An arginine stands out on one helix of this site, its long, positively charged side chain sharing the surface with acidic, polar and nonpolar neighbours. It belongs to the target, a eukaryotic NIF system FeS cluster assembly NifU C-terminal domain-containing protein.

Target sequence: MFALQDDSETVAMIKELLETRIRPTVQEDGGDIEYRGFDEETGVVKLKMQGSCSGCPSSSVTLKSGIQNMLMHYVPEVTGVEQELDDEIQQPVNFHC

Starting antibody Fv: VH: QVQLQESGPGLVKPSETLSLTCTVSGFDISIWDHHWVRQAPGKGLEWLGVINTDESTTYNTPFTSRLTISVDTSKNQFSLKLSSVTAADTAVYYCARLALRYLDHWGQGTLVTVSS VL: EIVLTQSPDFQSVTPKEKVTITCRASQSVDTMLHWYQQKPDQSPKLLIKHISALDKGIPSRFSGSGSGTDFTLTINSLEAEDAATYYCQQSSSLPSTFGQGTKLEIK

Modelled complex:
């Protein structure tokens, strides 16, 4: 059994990709994202989305898909993304942006 | 402002090498993937290849033996070389930046004519 | 390689009419389907990303829908400036591919 394992290397890759590539693109669209965790067992990354893109249903769902596919492309351990809504912007589906 | 601009000779002789440069500004070239796309006169868009942030490349199948894409981060440039050209390679060539799996910014395009 | 087939190839339309363009993929592209507009003598411009998300500054008369293999671009009330060729693109797998294009002209 491994006594010492550097499990944070995957998380470091995820965080770096989010900060250097993904977040700048989201900010250009008027939103923001924040890393909230990574489930090492399932491979699911948790993200919080906020700002102007969180009020548009198609932006929220579609941006999550784009982020998910980008993370999976560069980080093989990633299997998916879950969006965590901010308490202050938990709103129903908005069909127009 | 994010900008991409293609440059290079507009006329290339058959059997020679087509060589183009894409100069970028307004963003850090080293942290984005970059694509080349071309369009023959009156025809649709044809994806040529990509250079990734680690400088690895993937080329469309018909071009794997003739195409080279490279980057020079110190000059904010990436390049396309297509060897052994024929009249079928006459096209407008575009460089483009990959955002979240879509091409969010395109250059203006440069026409390259392959003719004797 | 994933083939994208657009329909129609060409359409002549009257201003203010609703226009529908379809894109069918030879296999599932998940949500990795994007639309570009190309006006005469211009470079392509990103219109819709990930099926249905409008790019910044794109008028709300444009919309996208679909899933998996079947996708639709809709212009609800055509403006003269919308005369262009429209392309779908998949980025689900390499090589990335484009549809053959749909040219819209004003009657």
């Amino acid at each position: 059994m491994f006594a010492l394992q550097d499990d944070s290397e995957t998380v470091a890759m995820i965080k770096e990709l989010l900060e250097t590539r993904i977040r700048p693109t989201v900010q250009e669209d008027g939103g923001d994202i924040e890393y909230r965790g990574f489930d090492e067992e399932t491979g699911v990354v948790k993200l919080k989305m906020q700002g102007s893109c969180s009020g548009c249903p198609s932006s929220s769902v579609t941006l999550k898909s784009g982020i998910q596919n980008m993370l999976m492309h560069y980080v093989p351990e990633v299997t998916g993304v879950e969006q965590e809504l901010d308490d202050e912007i938990q709103q129903p589906v908005n069909f127009h942006c | 402002q994010v900008q991409l601009q293609e440059s290079g000779p507009g006329l290339v002789k058959p059997s020679e090498t087509l060589s183009l440069t894409c100069t970028v500004s307004g963003f850090d070239i080293s942290i984005w993937d970059h694509h080349w796309v071309r369009q023959a006169p009156g025809k649709g868009l044809e994806w040529l290849g990509v250079i990734n942030t680690d400088e690895s490349t993937t080329y469309n199948t018909p071009f794997t033996s003739r195409l080279t894409i490279s980057v020079d981060t110190s000059k904010n440039q990436f390049s396309l070389k297509l060897s052994s050209v024929t009249a079928a390679d006459t096209a407008v060539y575009y460089c483009a930046r990959l955002a979240l799996r879509y091409l969010d910014h395109w250059g203006q395009g440069t026409l390259v004519t392959v003719s004797s | 390689e994933i083939v994208l087939t657009q329909s129609p190839d060409f359409q002549s339309v009257t201003p203010k009419e609703k226009v529908t363009i379809t894109c069918r993929a030879s296999q599932s592209v998940d949500t990795m389907l994007h639309w570009y507009q190309q006006k005469p003598d211009q470079s392509p411009k990103l219109l819709i990303k990930h099926i249905s998300a409008l790019d910044k500054g794109i008028p709300s008369r444009f919309s996208g829908s679909g899933s998996g293999t079947d996708f639709t671009l809709t212009i609800n009330s055509l403006e003269a400036e919308d005369a262009a060729t429209y392309y779908c693109q998949q980025s689900s797998s390499l090589p990335s591919t484009f549809g053959q294009g749909t040219k819209l002209e004003i009657k």

Binder residues are labelled heavy or light, and numbering runs sequentially along each chain. Every structure and outcome described here is computed, and none is measured. Each mutant is made from, and compared with, the current lead, which at first is the starting design.

Heavy Leu98Pro + Leu100Lys, both in CDR-H3, lowers predicted affinity. Neither this mutant nor the starting design can be placed reliably on the target, so contacts offer no explanation. In general, proline restricts a loop and removes a backbone hydrogen-bond donor, while lysine brings a charge that is costly to bury.

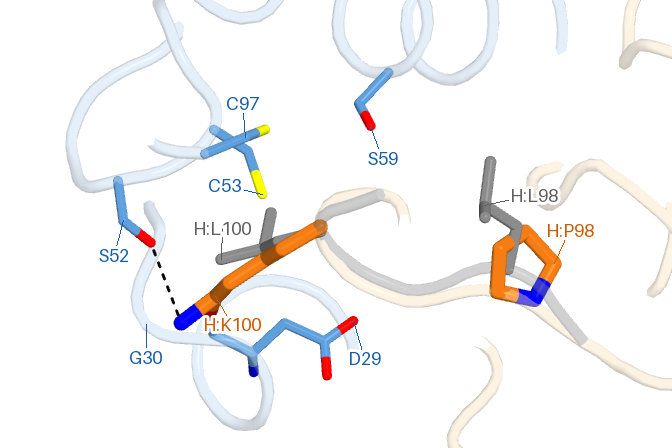
Heavy Leu98Pro + Leu100Lys near target Asp29, Ser52 and Cys53, with the old binder overlaid on the new pose, old side chains gray, new ones orange and target residues blue. In every panel, a dashed line is a polar contact in that particular model; some don't hold up in repeat predictions, and the text doesn't count them.

With heavy Leu98Glu + light Thr31Lys, the modelled interface improves. A definite binding mode emerges, in which heavy Glu98 forms a salt bridge and a backbone hydrogen bond with target Arg21, the helical arginine. Light Lys31, in CDR-L1, rests against target Ser65. The charge pair is a plausible source of the gain, although the edits are not tested apart. Both are carried forward in the current lead.

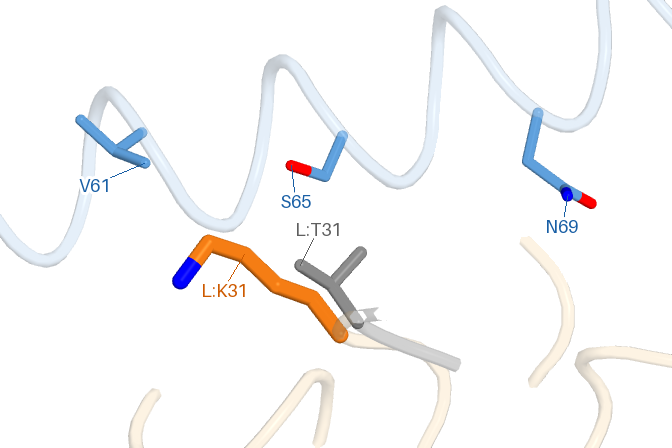
Light Thr31Lys beside target Val61, Ser65 and Asn69.

Heavy Arg97Asn + light Lys49Tyr is predicted to be severely damaging. In the current lead, heavy Arg97 of CDR-H3 pairs with target Glu28, and light Lys49, a framework residue, pairs with target Asp29. The mutant removes both positive charges and has no dependable placement. These adjacent target acids appear to need basic partners.

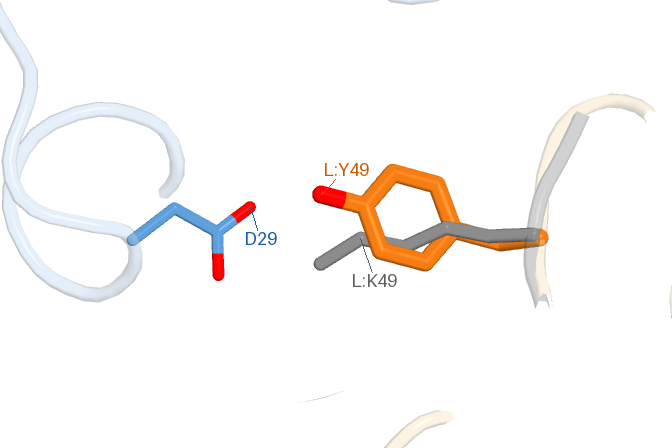
Light Lys49Tyr, overlaid on the earlier pose, with target Asp29.

The mutant heavy Thr53Ile + Glu98Trp is expected to be a weaker binder. Heavy Thr53, in CDR-H2, only grazes target Arg21 and Tyr74, whereas heavy Glu98 holds a salt bridge to Arg21 that tryptophan cannot make. Losing that bridge is the likelier cause, but the edits come together and the mutant's binding mode is unresolved.

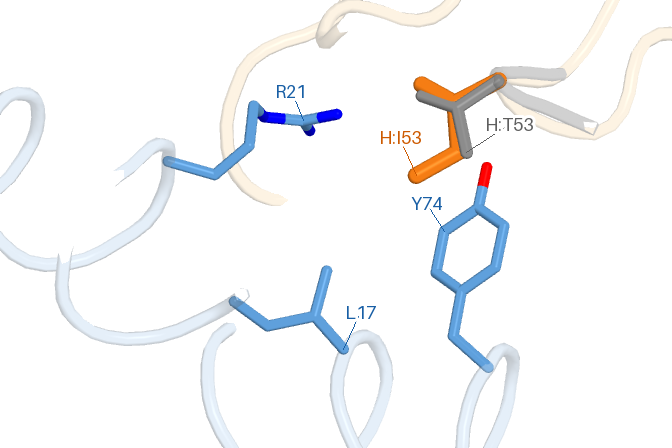
Heavy Thr53Ile near target Leu17, Arg21 and Tyr74.

Predicted affinity is much lower for heavy Leu100Asn. The leucine lies against target Ile22, Thr25 and Met70, a largely nonpolar patch, and without it the model finds no convincing complex. Asparagine is similar in size but polar, which suggests that this patch rewards a hydrocarbon side chain and offers an amide little return for shedding its water.

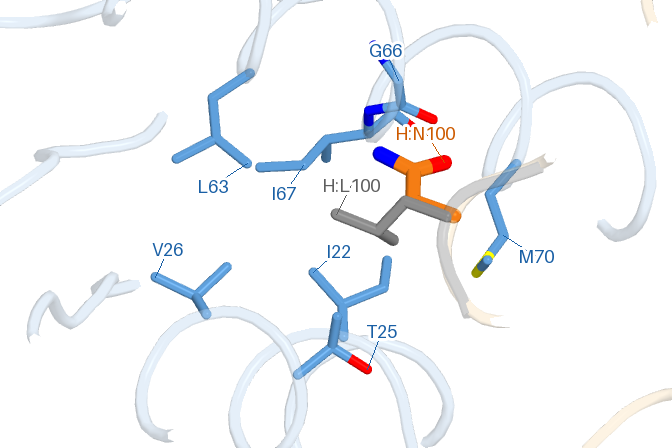
Heavy Leu100Asn, overlaid on the earlier pose, among target Ile22, Thr25, Leu63 and Met70.

Heavy Ile31Val + Asn52Glu improves the modelled interface greatly. In CDR-H1, the smaller valine keeps isoleucine's contact with target Thr20 and adds packing and a backbone hydrogen bond with Arg21. In CDR-H2, glutamate hydrogen-bonds to target His73, where asparagine only brushes His73 and Tyr74.

Elsewhere, heavy Leu100 reaches target Ile67 and heavy Arg101 meets target Met70, while heavy Asp33 loses its packing against target Arg21 and light His50 lets go of target Thr62. The gain may therefore reflect a general reseating, and neither edit can be credited alone. Both join the current lead.

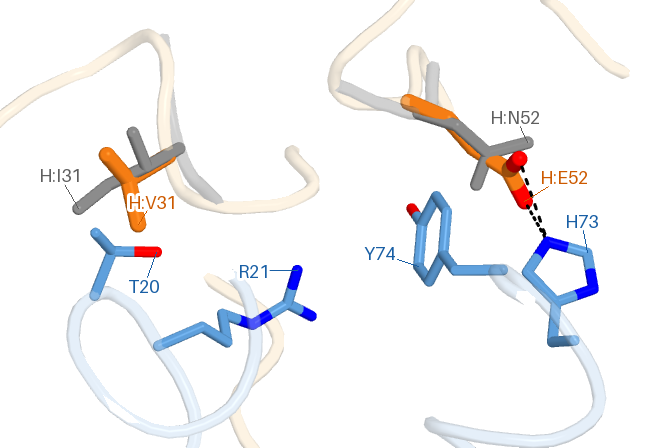
Heavy Ile31Val + Asn52Glu with target Thr20, Arg21, His73 and Tyr74.

Heavy Val31Lys is predicted to be advantageous. Lysine gives up valine's contacts with target Arg21, but still lies against Thr20 and forms a salt bridge with Glu16. Its hydrocarbon stem and charged tip seem well suited to a threonine with an acid one helical turn away. Heavy Trp32 also gains contact with target Pro24, and heavy Asp33 again rests on Arg21. This mutant becomes the current lead.

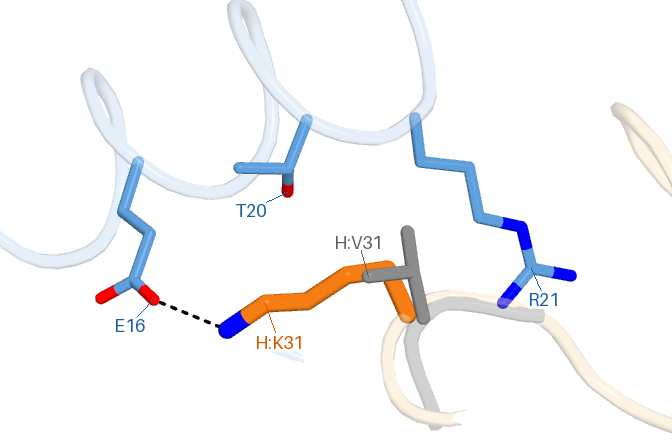
Heavy Val31Lys beside target Glu16, Thr20 and Arg21.

For heavy Lys31Gly, predicted affinity is lower. Glycine recovers the backbone hydrogen bond to target Arg21, but has no side chain to pair with Glu16 or cover Thr20. The backbone bond apparently does not repay those losses, and the lysine stays.

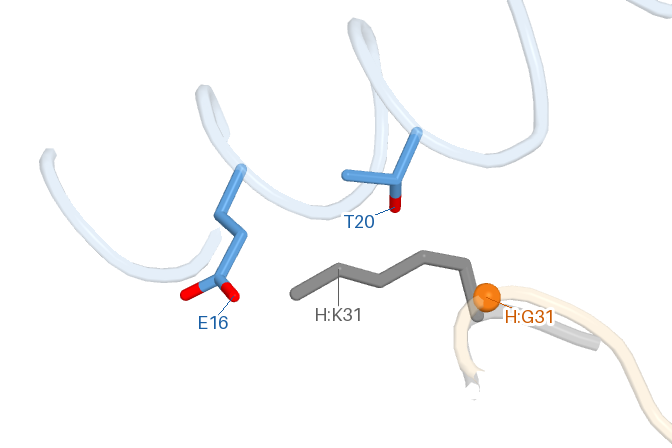
Heavy Lys31Gly beside target Glu16 and Thr20.

The modelled interface deteriorates sharply with light Lys56Ser. This CDR-L2 lysine lies against target Asp29 without forming a salt bridge, and the serine mutant cannot be positioned with confidence. So modest a contact does not fully explain so large an effect. Positive charge may matter here because light Asp55 also sits near the target's acid.

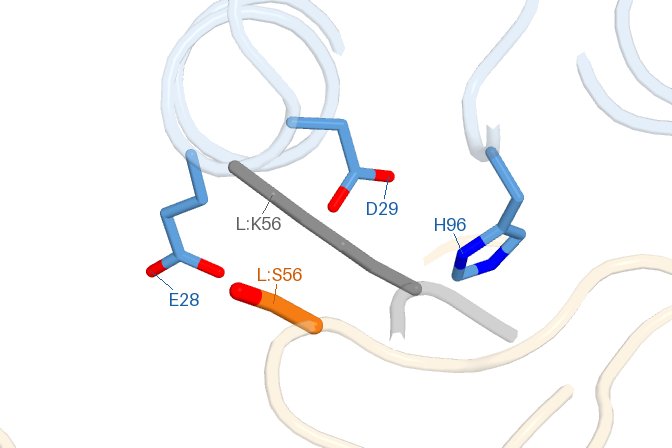
Light Lys56Ser near target Glu28, Asp29 and His96.

Heavy Ala99Tyr + Arg101Phe is expected to give a far weaker binder. In the current lead, heavy Ala99 makes a backbone hydrogen bond with target Arg21 and touches Thr25. Heavy Arg101 hydrogen-bonds to target Asn69 and His73 and lies along Met70 and His73, despite the nearby like charge of Arg21. The mutant's placement is uncertain. Tyrosine may crowd the alanine's space, and phenylalanine cannot supply arginine's side-chain hydrogen bonds.

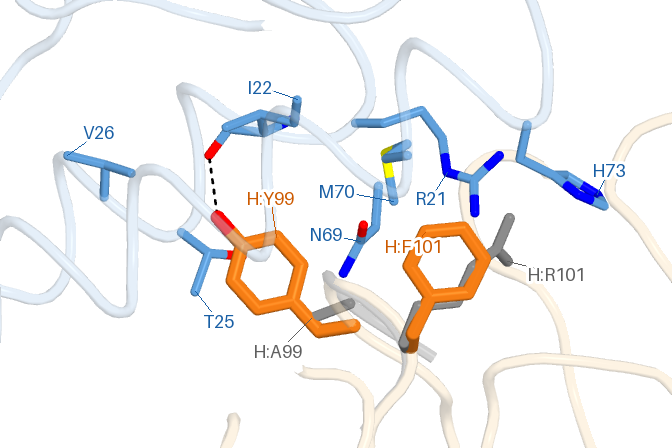
Heavy Ala99Tyr + Arg101Phe among target Arg21, Thr25, Asn69, Met70 and His73.

Heavy Glu98Tyr + Ala99Asn lowers predicted affinity steeply. Both original residues make backbone hydrogen bonds with target Arg21, and the glutamate adds its salt bridge. No reliable complex remains after the edits. Removing the negative charge, enlarging the residue beside target Thr25, or both could unseat this stretch of CDR-H3.

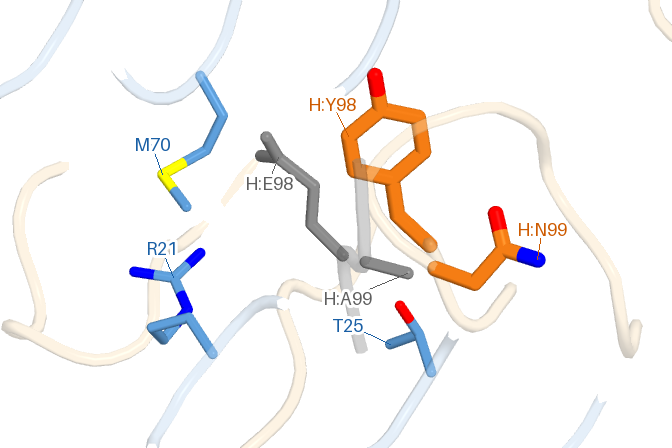
Heavy Glu98Tyr + Ala99Asn with target Arg21, Thr25 and Met70.

The pair heavy Ala99Val + Leu100Tyr is predicted to be highly damaging. The alanine sits against target Thr25 and bonds through the backbone to Arg21, while the leucine nestles among target Ile22, Thr25, Leu63, Gly66 and Met70. Both replacements are bulkier, and the mutant has no well-defined binding mode. Overfilling the groove between the helices is a reasonable inference, though the blame cannot be divided.

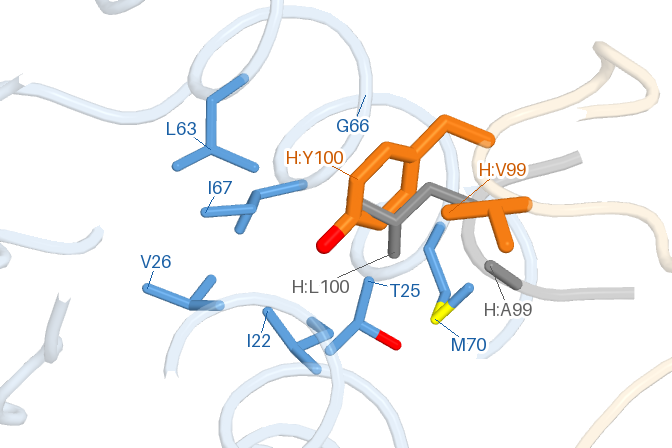
Heavy Ala99Val + Leu100Tyr among target Ile22, Thr25, Leu63, Gly66 and Met70.

With heavy Tyr102Lys, predicted affinity is much lower. This CDR-H3 tyrosine makes only glancing contact with target Thr25 and Leu63, yet replacing it leaves the complex unresolved. Its target contacts do not account for that result. The ring may instead support the shape of the loop.

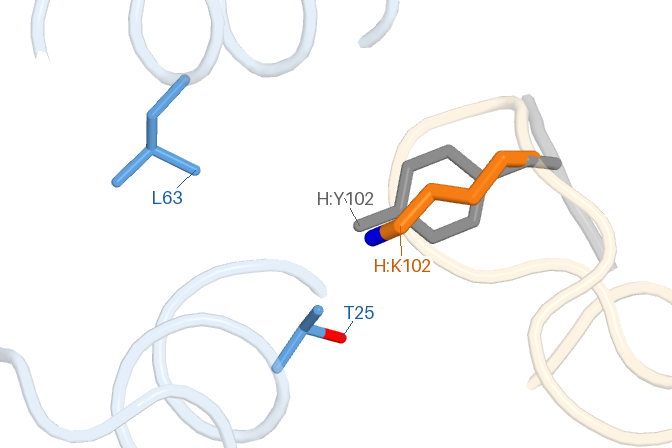
Heavy Tyr102Lys near target Thr25 and Leu63.

Heavy Glu52Asp + Glu98Arg makes the modelled interface deteriorate severely. The shorter acid keeps a hydrogen bond to target His73 and adds a hydrogen bond and packing with Tyr74, which heavy Thr53 now also meets. Heavy Arg98 retains the backbone bond to target Arg21, but replaces the salt bridge with two positive charges close together. Heavy Lys31, Trp32 and Asp33 lose their packing against target Thr20, Pro24 and Arg21, respectively. Repulsion at Arg21 is the most plausible cause, although the charge reversal is not tested alone.

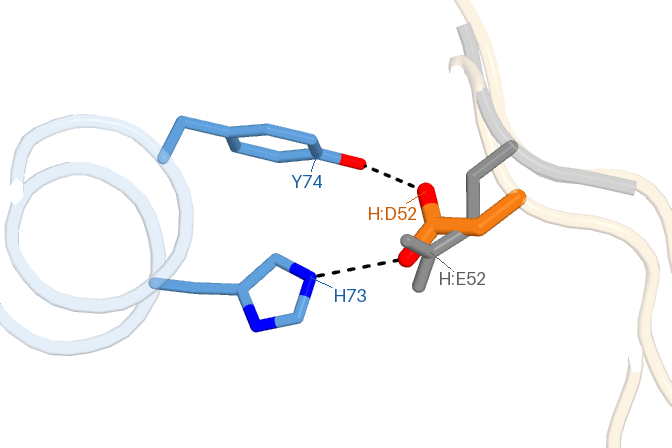
Heavy Glu52Asp beside target His73 and Tyr74.

The light Lys49Arg mutant is expected to be a much weaker binder. The lysine forms a salt bridge with target Asp29 and leans on Leu63, whereas arginine leaves the antibody without a trustworthy placement. Since the charge is conserved, shape probably matters: the broad guanidinium group may not fit where lysine's compact amine does.

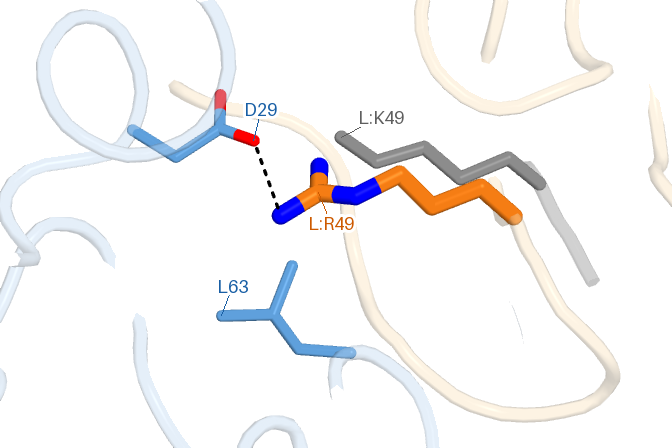
Light Lys49Arg with target Asp29 and Leu63.

Heavy Arg101Leu + light Met32Ser is predicted to be damaging. Leucine packs against target Asn69, Met70 and His73, removing the like charge near Arg21 but also arginine's hydrogen bonds. In CDR-L1, serine trades methionine's packing against target Ser65 and Asn69 for a hydrogen bond to Asn69.

The antibody also shifts. Light His50 gains packing and a hydrogen bond with target Asn69, heavy Trp32 leaves target Arg21 and meets Glu28, and heavy Lys31 loses both target Glu16 and Thr20. The new contacts seem not to make up for those surrendered.

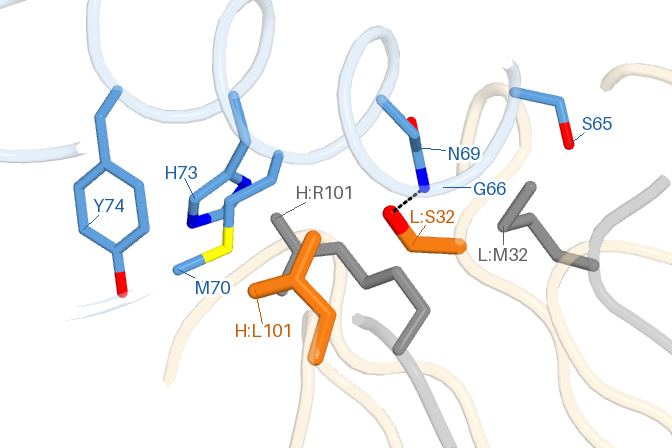
Heavy Arg101Leu + light Met32Ser among target Ser65, Asn69, Met70 and His73.

Predicted affinity is far lower for heavy Arg97Asn + light His50Leu. Asparagine forfeits the salt bridge to target Glu28 and finds no lasting partner on the target. In CDR-L2, leucine extends histidine's contact with target Gly66 to Thr62 and Leu63. Meanwhile heavy Lys31 loses target Glu16 and Thr20, and heavy Trp32 loses target Pro24. Both mutants carrying heavy Arg97Asn fare very poorly, which implicates the lost bridge, though each has a second edit.

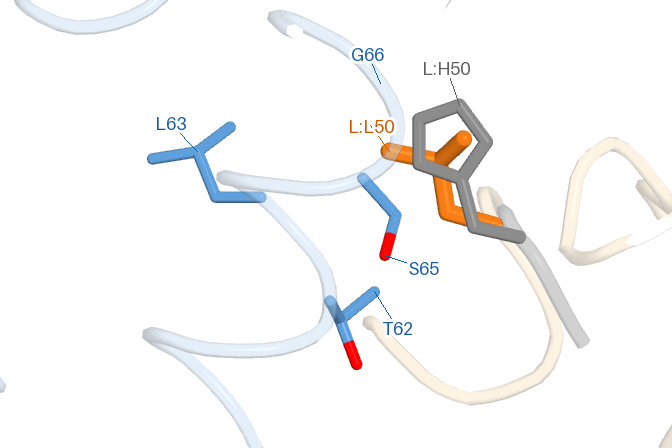
Light His50Leu near target Thr62, Leu63, Ser65 and Gly66.

The best design of the series carries heavy Ile31Lys + Asn52Glu + Leu98Glu and light Thr31Lys. Its interface is confidently modelled, and its predicted affinity is far higher than that of the starting design.

Final sequence: VH: QVQLQESGPGLVKPSETLSLTCTVSGFDISKWDHHWVRQAPGKGLEWLGVIETDESTTYNTPFTSRLTISVDTSKNQFSLKLSSVTAADTAVYYCAREALRYLDHWGQGTLVTVSS VL: EIVLTQSPDFQSVTPKEKVTITCRASQSVDKMLHWYQQKPDQSPKLLIKHISALDKGIPSRFSGSGSGTDFTLTINSLEAEDAATYYCQQSSSLPSTFGQGTKLEIK

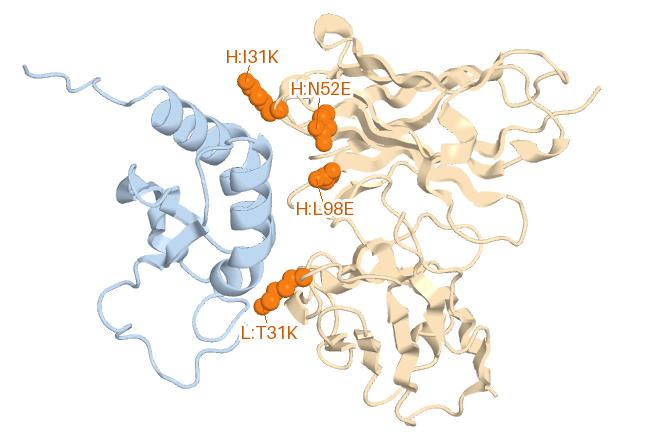
The whole final complex, with the target pale blue, the binder pale orange and the side chains that differ from the start as orange spheres.

The predictions favor a binder that surrounds target Arg21 with complementary chemistry. Heavy Asp33 and Glu98 supply negative charge, heavy Trp32 supplies an aromatic surface, and heavy positions 98 and 99 make backbone hydrogen bonds. Alongside, the models prefer a small residue at heavy 99 and leucine at heavy 100, in the nonpolar groove lined by target Ile22, Leu63 and Met70.

Around this core, they favor basic partners for the target's acids: heavy Lys31 for Glu16, heavy Arg97 for Glu28, and light Lys49 for Asp29, with light Lys56 close by. Hydrogen-bonding side chains suit the other helix, where heavy Glu52 meets target His73 and heavy Arg101 meets both Asn69 and His73.

The predictions disfavor a positive or aromatic residue at heavy 98, added bulk at heavy 99, a polar or oversized residue at heavy 100, and loss of arginine at heavy 97 or 101, though much of that evidence comes from paired edits. Single edits add two cautions: preserving charge is not enough at light Lys49, and heavy Tyr102 appears worth keeping even though it scarcely meets the target.